# Nanobody mutations at the sheet face of a DUF2461 protein

The nanobody covered a face of β-strands, rich in aromatic side chains and bordered by loops bearing charged and hydrophobic residues, on the DUF2461 domain-containing protein from Chryseobacterium sp. All structures and binding outcomes described here were predicted by computation, and none was measured.

Target sequence: MIFRNCIFRIYKDTRFSKDKTPYKNNLGASLVEKGPKTLNHAGYYIHLEPGKSFLAGGVYMTEPKNLKAIRETISSDGDSFLKILNKKSFKDILELQGTKLVKVPQGFEKEDPMGDYLKFKQFTVFHPLSDADVLDKDFVMNTVKVLKEIYPFNRFLNDAIGN

Starting nanobody: EVQLQESGGGLVQAGGSLRLSCAASGRPFFIFSMGWFRQAPGKEREFVAEIWWFIPRTYYADSVKGRFTISRDNAKNTVYLQMNSLKPEDTAVYYCAARLEFEIGYAYWGQGTQVTVSS

Folding the sequences together gives this model.
């Protein structure tokens, strides 16, 4: 199972005093690989919040070295990256999102064929969940299906980062 | 130990504008969202606006929609609240808050900045 070495963390915000009581009680969970790579590598995220739930994958790290490695791989092997994004089952349920630079980053040609992707500051894919989706008796099974569709994207990013 | 520092509060006439800023600092952290809450004298603290970090989503309380705009500067870990068409009812202490990766609730709070809107 691709999740064997992952930690599933459920967070329920009940720790605050009345003077600093959180505005809302919400439930969130993340599924990340445990170890020295947990913060800077592509992973999976499950977010459960009324009206705001979603599944996500990919990388939202801040380490410039890793971001550069991802961009170099997208630039040099854009066909493999596009195959992942354009697979029908992936494209039908996942959307690549993130904030973008105005220009293609330094170190890449201004007219790089992959320029629109090189501009991303994060490489994340996103699957929105309605409240009905979350309450569905098949929610766990449906979630696993989505995470399995994210796996090739996460692997591409992690292979690019290396070890 | 993330620390939040608000600035930009003050006294302004009704119909005027203010821009609040809040910078997050401290040991390394990953921001999930930052937001603004406010508390008027004798009232409960209420949600004003929030912005999510890795997904470009914003949410507003109904009372401020169309008048307030939340924005961010990811490089500075800073969030802004542009407050236009201010009303006396907007008078409150405004608190910056943050929730970090793996957190649902807002666990980190600033000390607050006073906004006073005179008639």
């Amino acid at each position: 199972m691709i999740f064997r070495n992952c930690i599933f963390r459920i967070y329920k915000d009940t720790r605050f005093s009345k003077d600093k009581t959180p505005y809302k009680n919400n439930l969130g969970a993340s599924l990340v690989e445990k170890g020295p790579k947990t913060l800077n590598h592509a992973g999976y995220y499950i977010h459960l919040e009324p009206g705001k739930s979603f599944l996500a994958g990919g990388v939202y790290m801040t380490e410039p070295k890793n971001l550069k490695a991802i961009r170099e791989t997208i630039s040099s092997d854009g066909d493999s990256f596009l195959k992942i994004l354009n697979k029908k089952s992936f494209k039908d349920i996942l959307e690549l999102q993130g904030t973008k630079l105005v220009k293609v980053p330094q170190g890449f040609e201004k007219e790089d064929p992959m320029g629109d992707y090189l501009k991303f500051k994060q490489f994340t894919v996103f699957h929105p969940l309605s409240d009905a989706d979350v309450l569905d008796k098949d929610f766990v099974m449906n979630t696993v299906k989505v995470l399995k569709e994210i796996y090739p994207f996460n692997r591409f990013l992690n292979d690019a980062i290396g070890n | 130990e993330v620390q939040l520092q608000e600035s930009g509060g003050g006294l302004v006439q009704a119909g005027g504008s203010l821009r609040l800023s809040c910078a997050a600092s401290g040991r390394p952290f990953f921001i999930f969202s930052m937001g603004w809450f406010r508390q008027a004298p004798g009232k409960e603290r209420e949600f004003v606006a929030e912005i999510w970090w890795f997904i470009p989503r914003t949410y507003y309380a109904d009372s401020v929609k169309g008048r307030f705009t939340i924005s961010r500067d990811n490089a500075k870990n800073t969030v802004y609240l542009q407050m236009n068409s201010l009303k006396p009812e907007d008078t409150a202490v405004y608190y910056c808050a943050a929730r970090l990766e793996f957190e649902i609730g807002y666990a980190y709070w600033g000390q607050g900045t006073q906004v006073t809107v005179s008639s």

Residues are numbered sequentially along each chain, without an antibody numbering scheme. A script made each variant from the incumbent, the best design up to that point, and mutations were carried forward only when predicted binding improved.

## CDR1 and CDR3 at the target's loops and strands

The first variant changed binder phenylalanine 30 to tryptophan and arginine 99 to asparagine. Phe30, in CDR1, had rested against target Leu39 and Met61, while Arg99, in CDR3, had formed a salt bridge with target Glu49. Predicted binding was reduced, and the complex could not be modelled reliably. Either the bulkier ring or the lost charge pair may have been responsible.

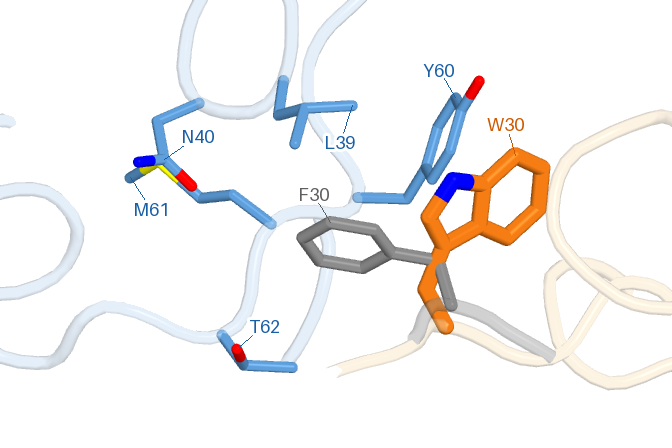
Phenylalanine 30 to tryptophan, overlaid on the earlier pose, with the old side chain gray, the new one orange and target residues, including Leu39 and Met61, blue. Each close-up shows one of several predicted models, with close polar atoms joined by dashes; the text follows the consensus of the predictions, so the two can differ.

Binder isoleucine 104 to valine shortened a CDR3 side chain that had contacted target Tyr11 and Gly28. This left predicted binding essentially unchanged. Valine kept only the Tyr11 contact, suggesting that the reach to Gly28 contributed little.

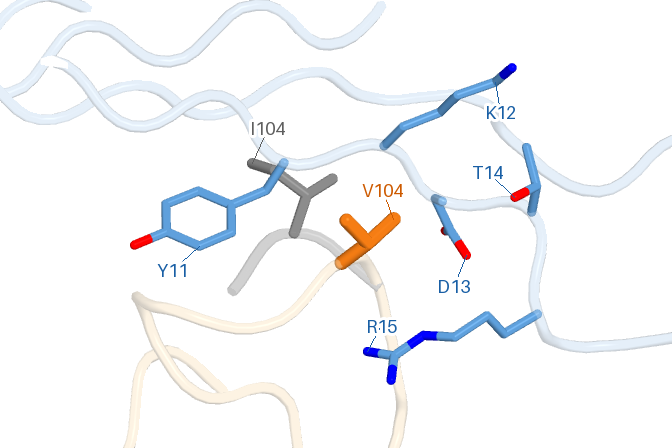
Isoleucine 104 to valine near target Tyr11, Lys12 and Asp13, with the old binder overlaid on the new pose.

Binder arginine 99 to aspartate altered the partner of target Glu49, this time alone. Predicted binding was greatly reduced, and no dependable pose emerged. An acid facing Glu49 probably turned attraction into repulsion, which would also fit the milder loss in the variant carrying neutral asparagine.

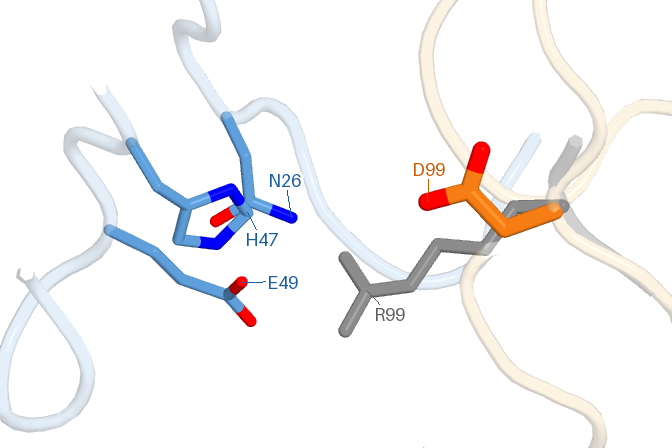
Arginine 99 to aspartate, overlaid on the earlier pose beside target Asn26, His47 and Glu49.

Binder glutamate 103 to serine replaced a CDR3 residue that had only grazed target Tyr11. Predicted binding stayed about level. Serine found no steady partner, and three contacts disappeared elsewhere: binder Phe30 with target Leu39, binder Phe54 with target Phe54, and binder Phe102 with target Val32. Neither these nor the glutamate appeared essential.

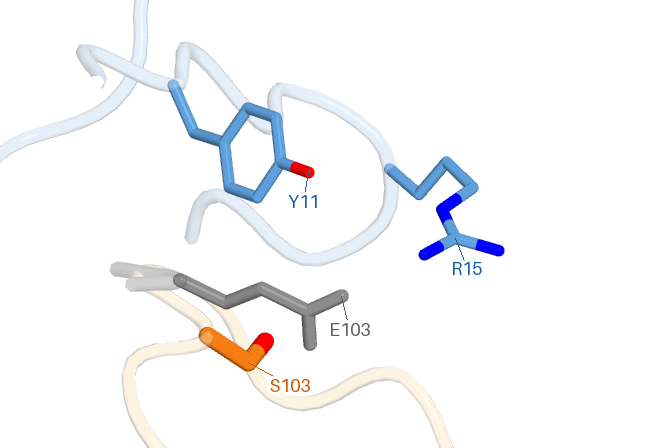
Glutamate 103 to serine, with target Tyr11 and Arg15.

## The aromatic patch and its flanks

Binder phenylalanine 32 to lysine was paired with tryptophan 52 to proline. Phe32, in CDR1, had lain against target Tyr45, His47 and Phe54, and Trp52, in CDR2, against target Lys52 and Phe54. The pair sharply reduced predicted binding and left the nanobody without a credible placement. Burying a charge among aromatic rings is usually costly, and proline can distort a backbone, so either mutation could have done the damage.

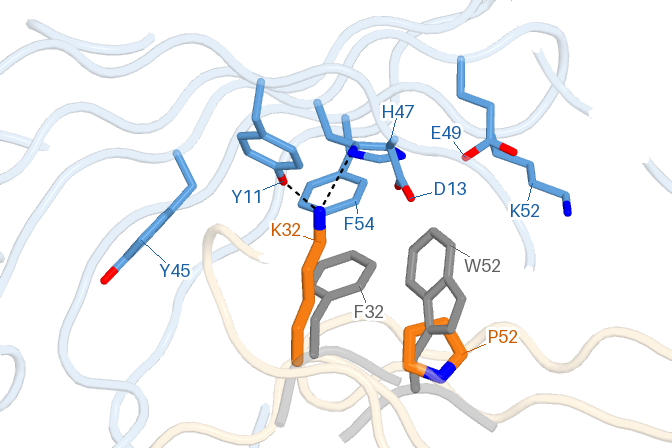
Phenylalanine 32 to lysine and tryptophan 52 to proline, near target Tyr45, His47, Lys52 and Phe54.

Another variant combined binder phenylalanine 30 to leucine with isoleucine 104 to threonine. The former residue had touched target Leu39 and Met61, the latter target Tyr11 and Gly28. Predicted binding was effectively unchanged. Leu30 made no lasting contact, whereas Thr104 met target Tyr11, Lys12, Asn26, Leu27 and Gly28 and hydrogen-bonded to the backbone of Lys12 and Asp13. Gains there and elsewhere may have offset the loss in CDR1, or neither change mattered much.

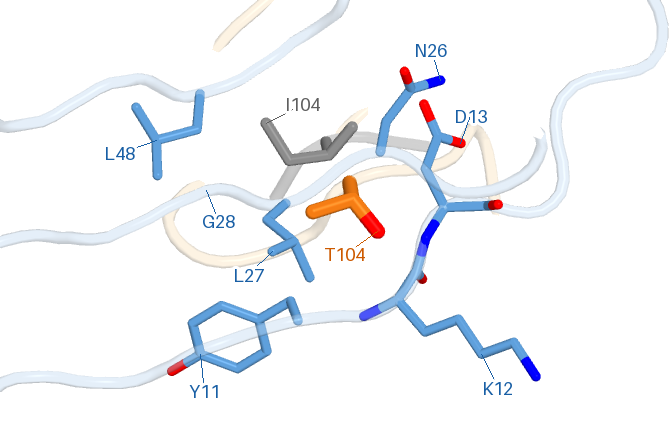
Isoleucine 104 to threonine among target Tyr11, Lys12, Asp13, Asn26, Leu27 and Gly28.

Within CDR1, binder phenylalanine 30 to tyrosine and phenylalanine 32 to asparagine changed both the ring beside target Leu39 and Met61 and the ring on target Tyr45, His47 and Phe54. Reduced predicted binding followed, with an uncertain pose. Small, polar asparagine probably covered the aromatic patch poorly, although an effect of the tyrosine could not be excluded.

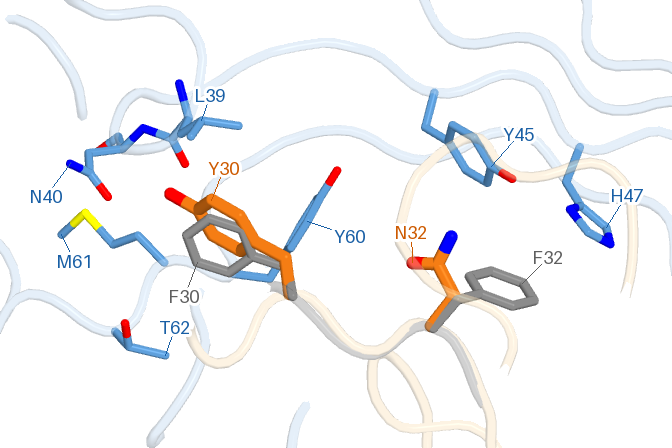
Phenylalanine 30 to tyrosine and phenylalanine 32 to asparagine, overlaid on the earlier pose near target Leu39, Tyr45, His47 and Met61.

In CDR3, binder phenylalanine 102 to glycine accompanied isoleucine 104 to leucine. Phe102 had leaned on target Val32, and Ile104 on target Tyr11 and Gly28. Predicted binding was reduced, and the model was too uncertain to assign new contacts. Removing a ring while reshaping a nearby side chain may have loosened the loop in this design.

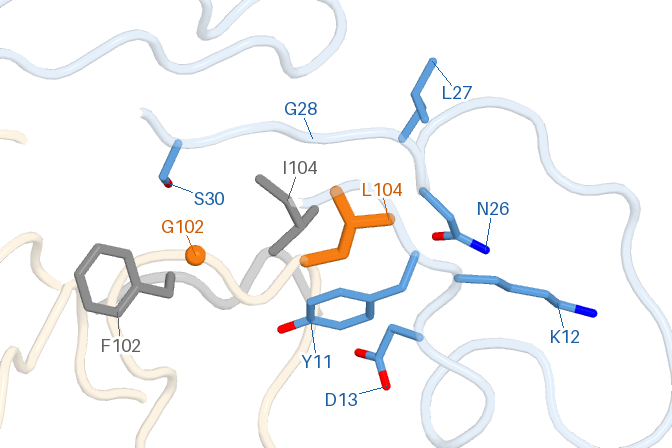
Phenylalanine 102 to glycine and isoleucine 104 to leucine, near target Tyr11, Gly28 and Ser30.

Binder phenylalanine 32 to isoleucine and tyrosine 59 to leucine exchanged two rings for aliphatic groups. Phe32 had covered target Tyr45, His47 and Phe54, while Tyr59, in CDR2, had lain along target Lys52. The reduction in predicted binding was large, and no trustworthy pose remained. Hydrophobicity alone seemed insufficient at one or both sites, where a flat ring may have fitted better.

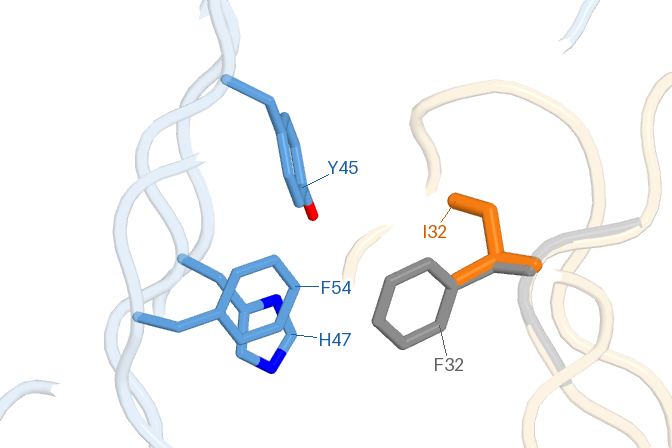
Phenylalanine 32 to isoleucine, overlaid on the earlier pose against target Tyr45, His47 and Phe54.

Binder phenylalanine 30 to glycine came with arginine 57 to tyrosine. Phe30 had contacted target Leu39 and Met61, but Arg57, in CDR2, had no regular partner. This variant had reduced predicted binding and could not be placed with confidence. Glycine may have removed useful packing or made CDR1 too flexible, but its effect was not separated from that of the tyrosine.

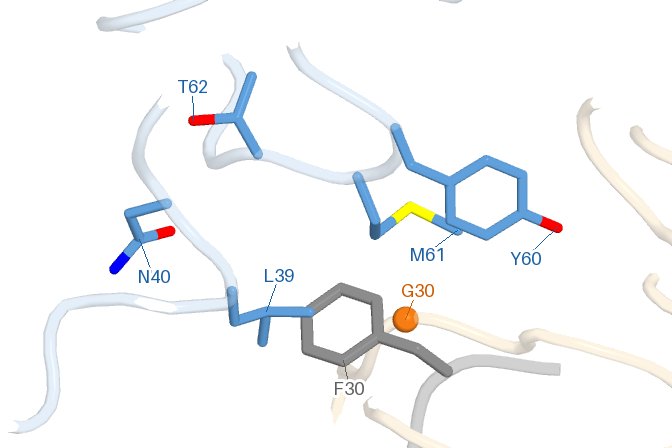
Phenylalanine 30 to glycine near target Leu39, Tyr60 and Met61.

## CDR2 and CDR3 across the sheet

With the starting design still the incumbent, binder tryptophan 53 to isoleucine was combined with glutamate 101 to leucine. Trp53, in CDR2, had lacked a steady contact, and Glu101, in CDR3, had only brushed target Leu39. Predicted binding improved, and this variant became the incumbent. In a shifted pose, Leu101 settled against target Met61, while Ile53 scarcely reached target Thr99. Binder Pro56 gained a contact with target Gln97, and binder Ile104 a backbone hydrogen bond with target Asn26, although binder Phe32 and Phe54 lost some aromatic contacts. Leucine plausibly suited the hydrophobic surroundings better than an acid, but neither mutation was tested alone.

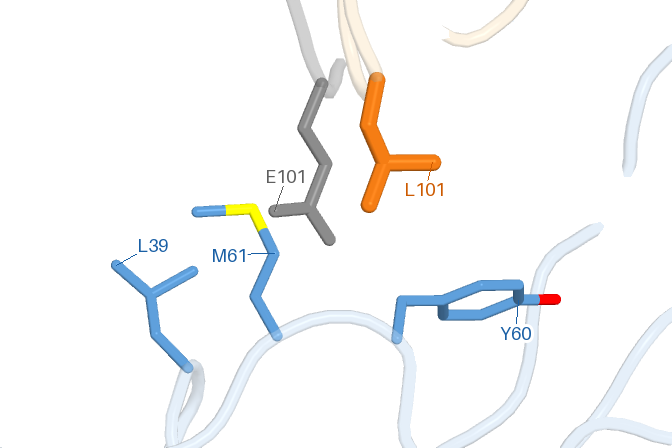
Glutamate 101 to leucine beside target Leu39, Tyr60 and Met61.

On that background, binder isoleucine 55 to tryptophan was joined by phenylalanine 102 to glycine. Ile55, in CDR2, had touched target Phe54 and Phe126, and Phe102 had by then moved against target Tyr11, Ser30 and Leu39. The combination improved predicted binding, and both mutations were kept. The pose moved again, with Trp55 spanning target Phe54, Ala56, Tyr60, Gln97 and Phe126 and hydrogen-bonding to Thr124. Gly102 barely reached target Ser30, and the bond to target Asn26 was lost. The broad indole, with its hydrogen-bond donor, offered a likely explanation, although glycine may have helped by making room for the shift.

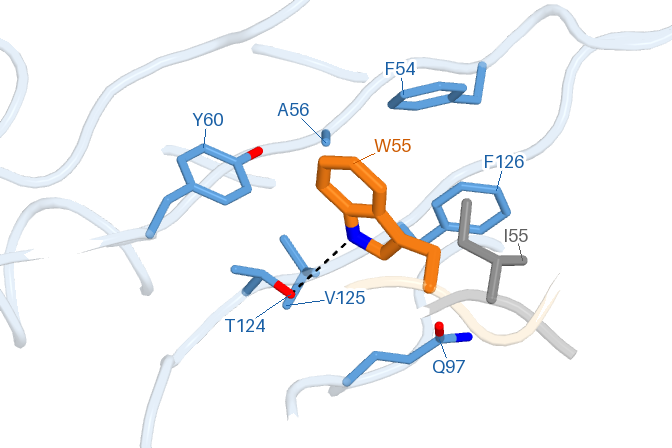
Isoleucine 55 to tryptophan among target Phe54, Ala56, Tyr60, Gln97, Thr124 and Phe126.

Binder glutamate 50 to glycine was tested with tyrosine 106 to glutamate. Glu50, in CDR2, had formed a salt bridge with target Lys52 while lying near the like-charged target Glu49, and Tyr106, in CDR3, had no consistent contact. Predicted binding was strongly reduced, with no reliable arrangement of the two proteins. Losing the salt bridge may have outweighed any relief of repulsion, and the new acid could also have been unfavorable.

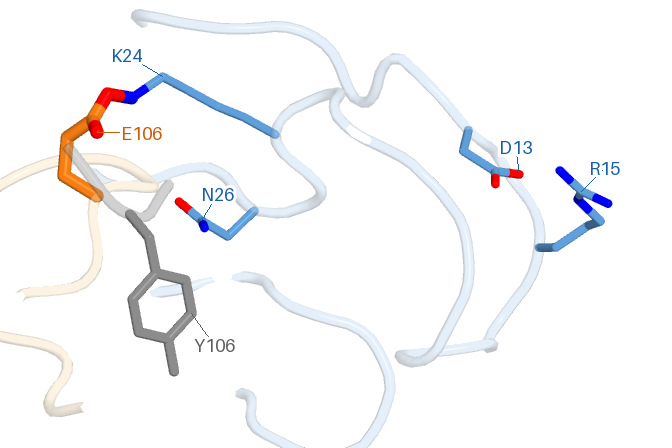
Tyrosine 106 to glutamate, with target Asp13, Arg15, Lys24 and Asn26.

Binder isoleucine 104 to leucine was then made alone, at a residue that touched only target Tyr11 in the incumbent. There was no appreciable change in predicted binding, so isoleucine stayed. Leucine additionally reached target Asn26, Leu27 and Gly28, without evident benefit. Gly102 and Leu104 together had reduced predicted binding in the starting design, so their effect apparently depended on the surrounding mutations or the pose.

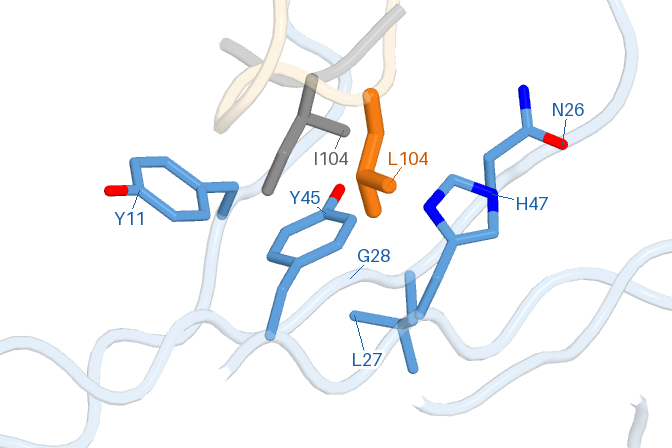
Isoleucine 104 to leucine near target Tyr11, Asn26, Leu27 and Gly28, with the old binder overlaid on the new pose.

Binder phenylalanine 54 to valine shrank a CDR2 side chain that had rested on target Tyr60 and Gln122. Predicted binding was improved, and the mutation was retained. Valine kept both partners, so its own contacts did not explain the gain. Elsewhere, binder Ile31 gained a backbone hydrogen bond with target Tyr60, and binder Trp55 and Asn74 packed against target Thr124 and Thr99, respectively, while binder Phe37 left target Tyr23. The smaller residue may have let its neighbors seat more closely.

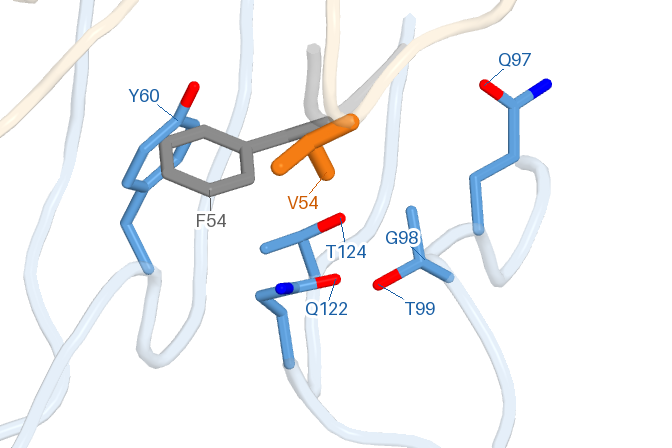
Phenylalanine 54 to valine near target Tyr60, Thr99, Gln122 and Thr124.

## The interface as a whole

The best design carried Ile53, Val54, Trp55, Leu101 and Gly102, and its predicted binding was greatly improved over that of the starting nanobody.

Final nanobody: EVQLQESGGGLVQAGGSLRLSCAASGRPFFIFSMGWFRQAPGKEREFVAEIWIVWPRTYYADSVKGRFTISRDNAKNTVYLQMNSLKPEDTAVYYCAARLLGEIGYAYWGQGTQVTVSS

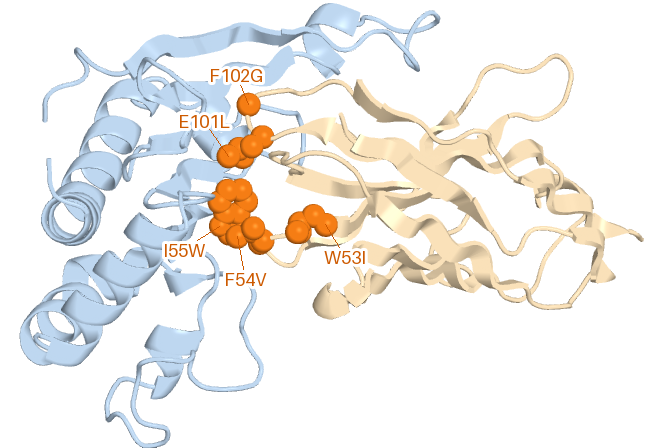
The final complex, with the target pale blue, the binder pale orange and side chains that differ from the start as orange spheres.

The predictions favored aromatic coverage of the target's sheet, with binder Phe32 on target His47 and Phe54, and binder Trp52 and Trp55 on target Phe54 and Phe126. Beside these rings they favored smaller hydrophobic residues: binder Val54 against target Tyr60 and Gln122, and binder Leu101 against target Tyr45 and Tyr60 in the final pose. Of the retained mutations, only the valine was shown to help by itself. Complementary charges completed the modelled interface, with binder Arg99 opposite target Glu49, and binder Glu50, accompanied by Tyr59, at target Lys52.

Binder position 104 tolerated several small or medium side chains, and extra contacts there brought no predicted gain. The clearest thing to avoid was an acid at binder position 99. The predictions also disfavored every variant that removed the binder's ring at 32, 52 or 59 or its acid at 50, although that evidence came entirely from paired mutations.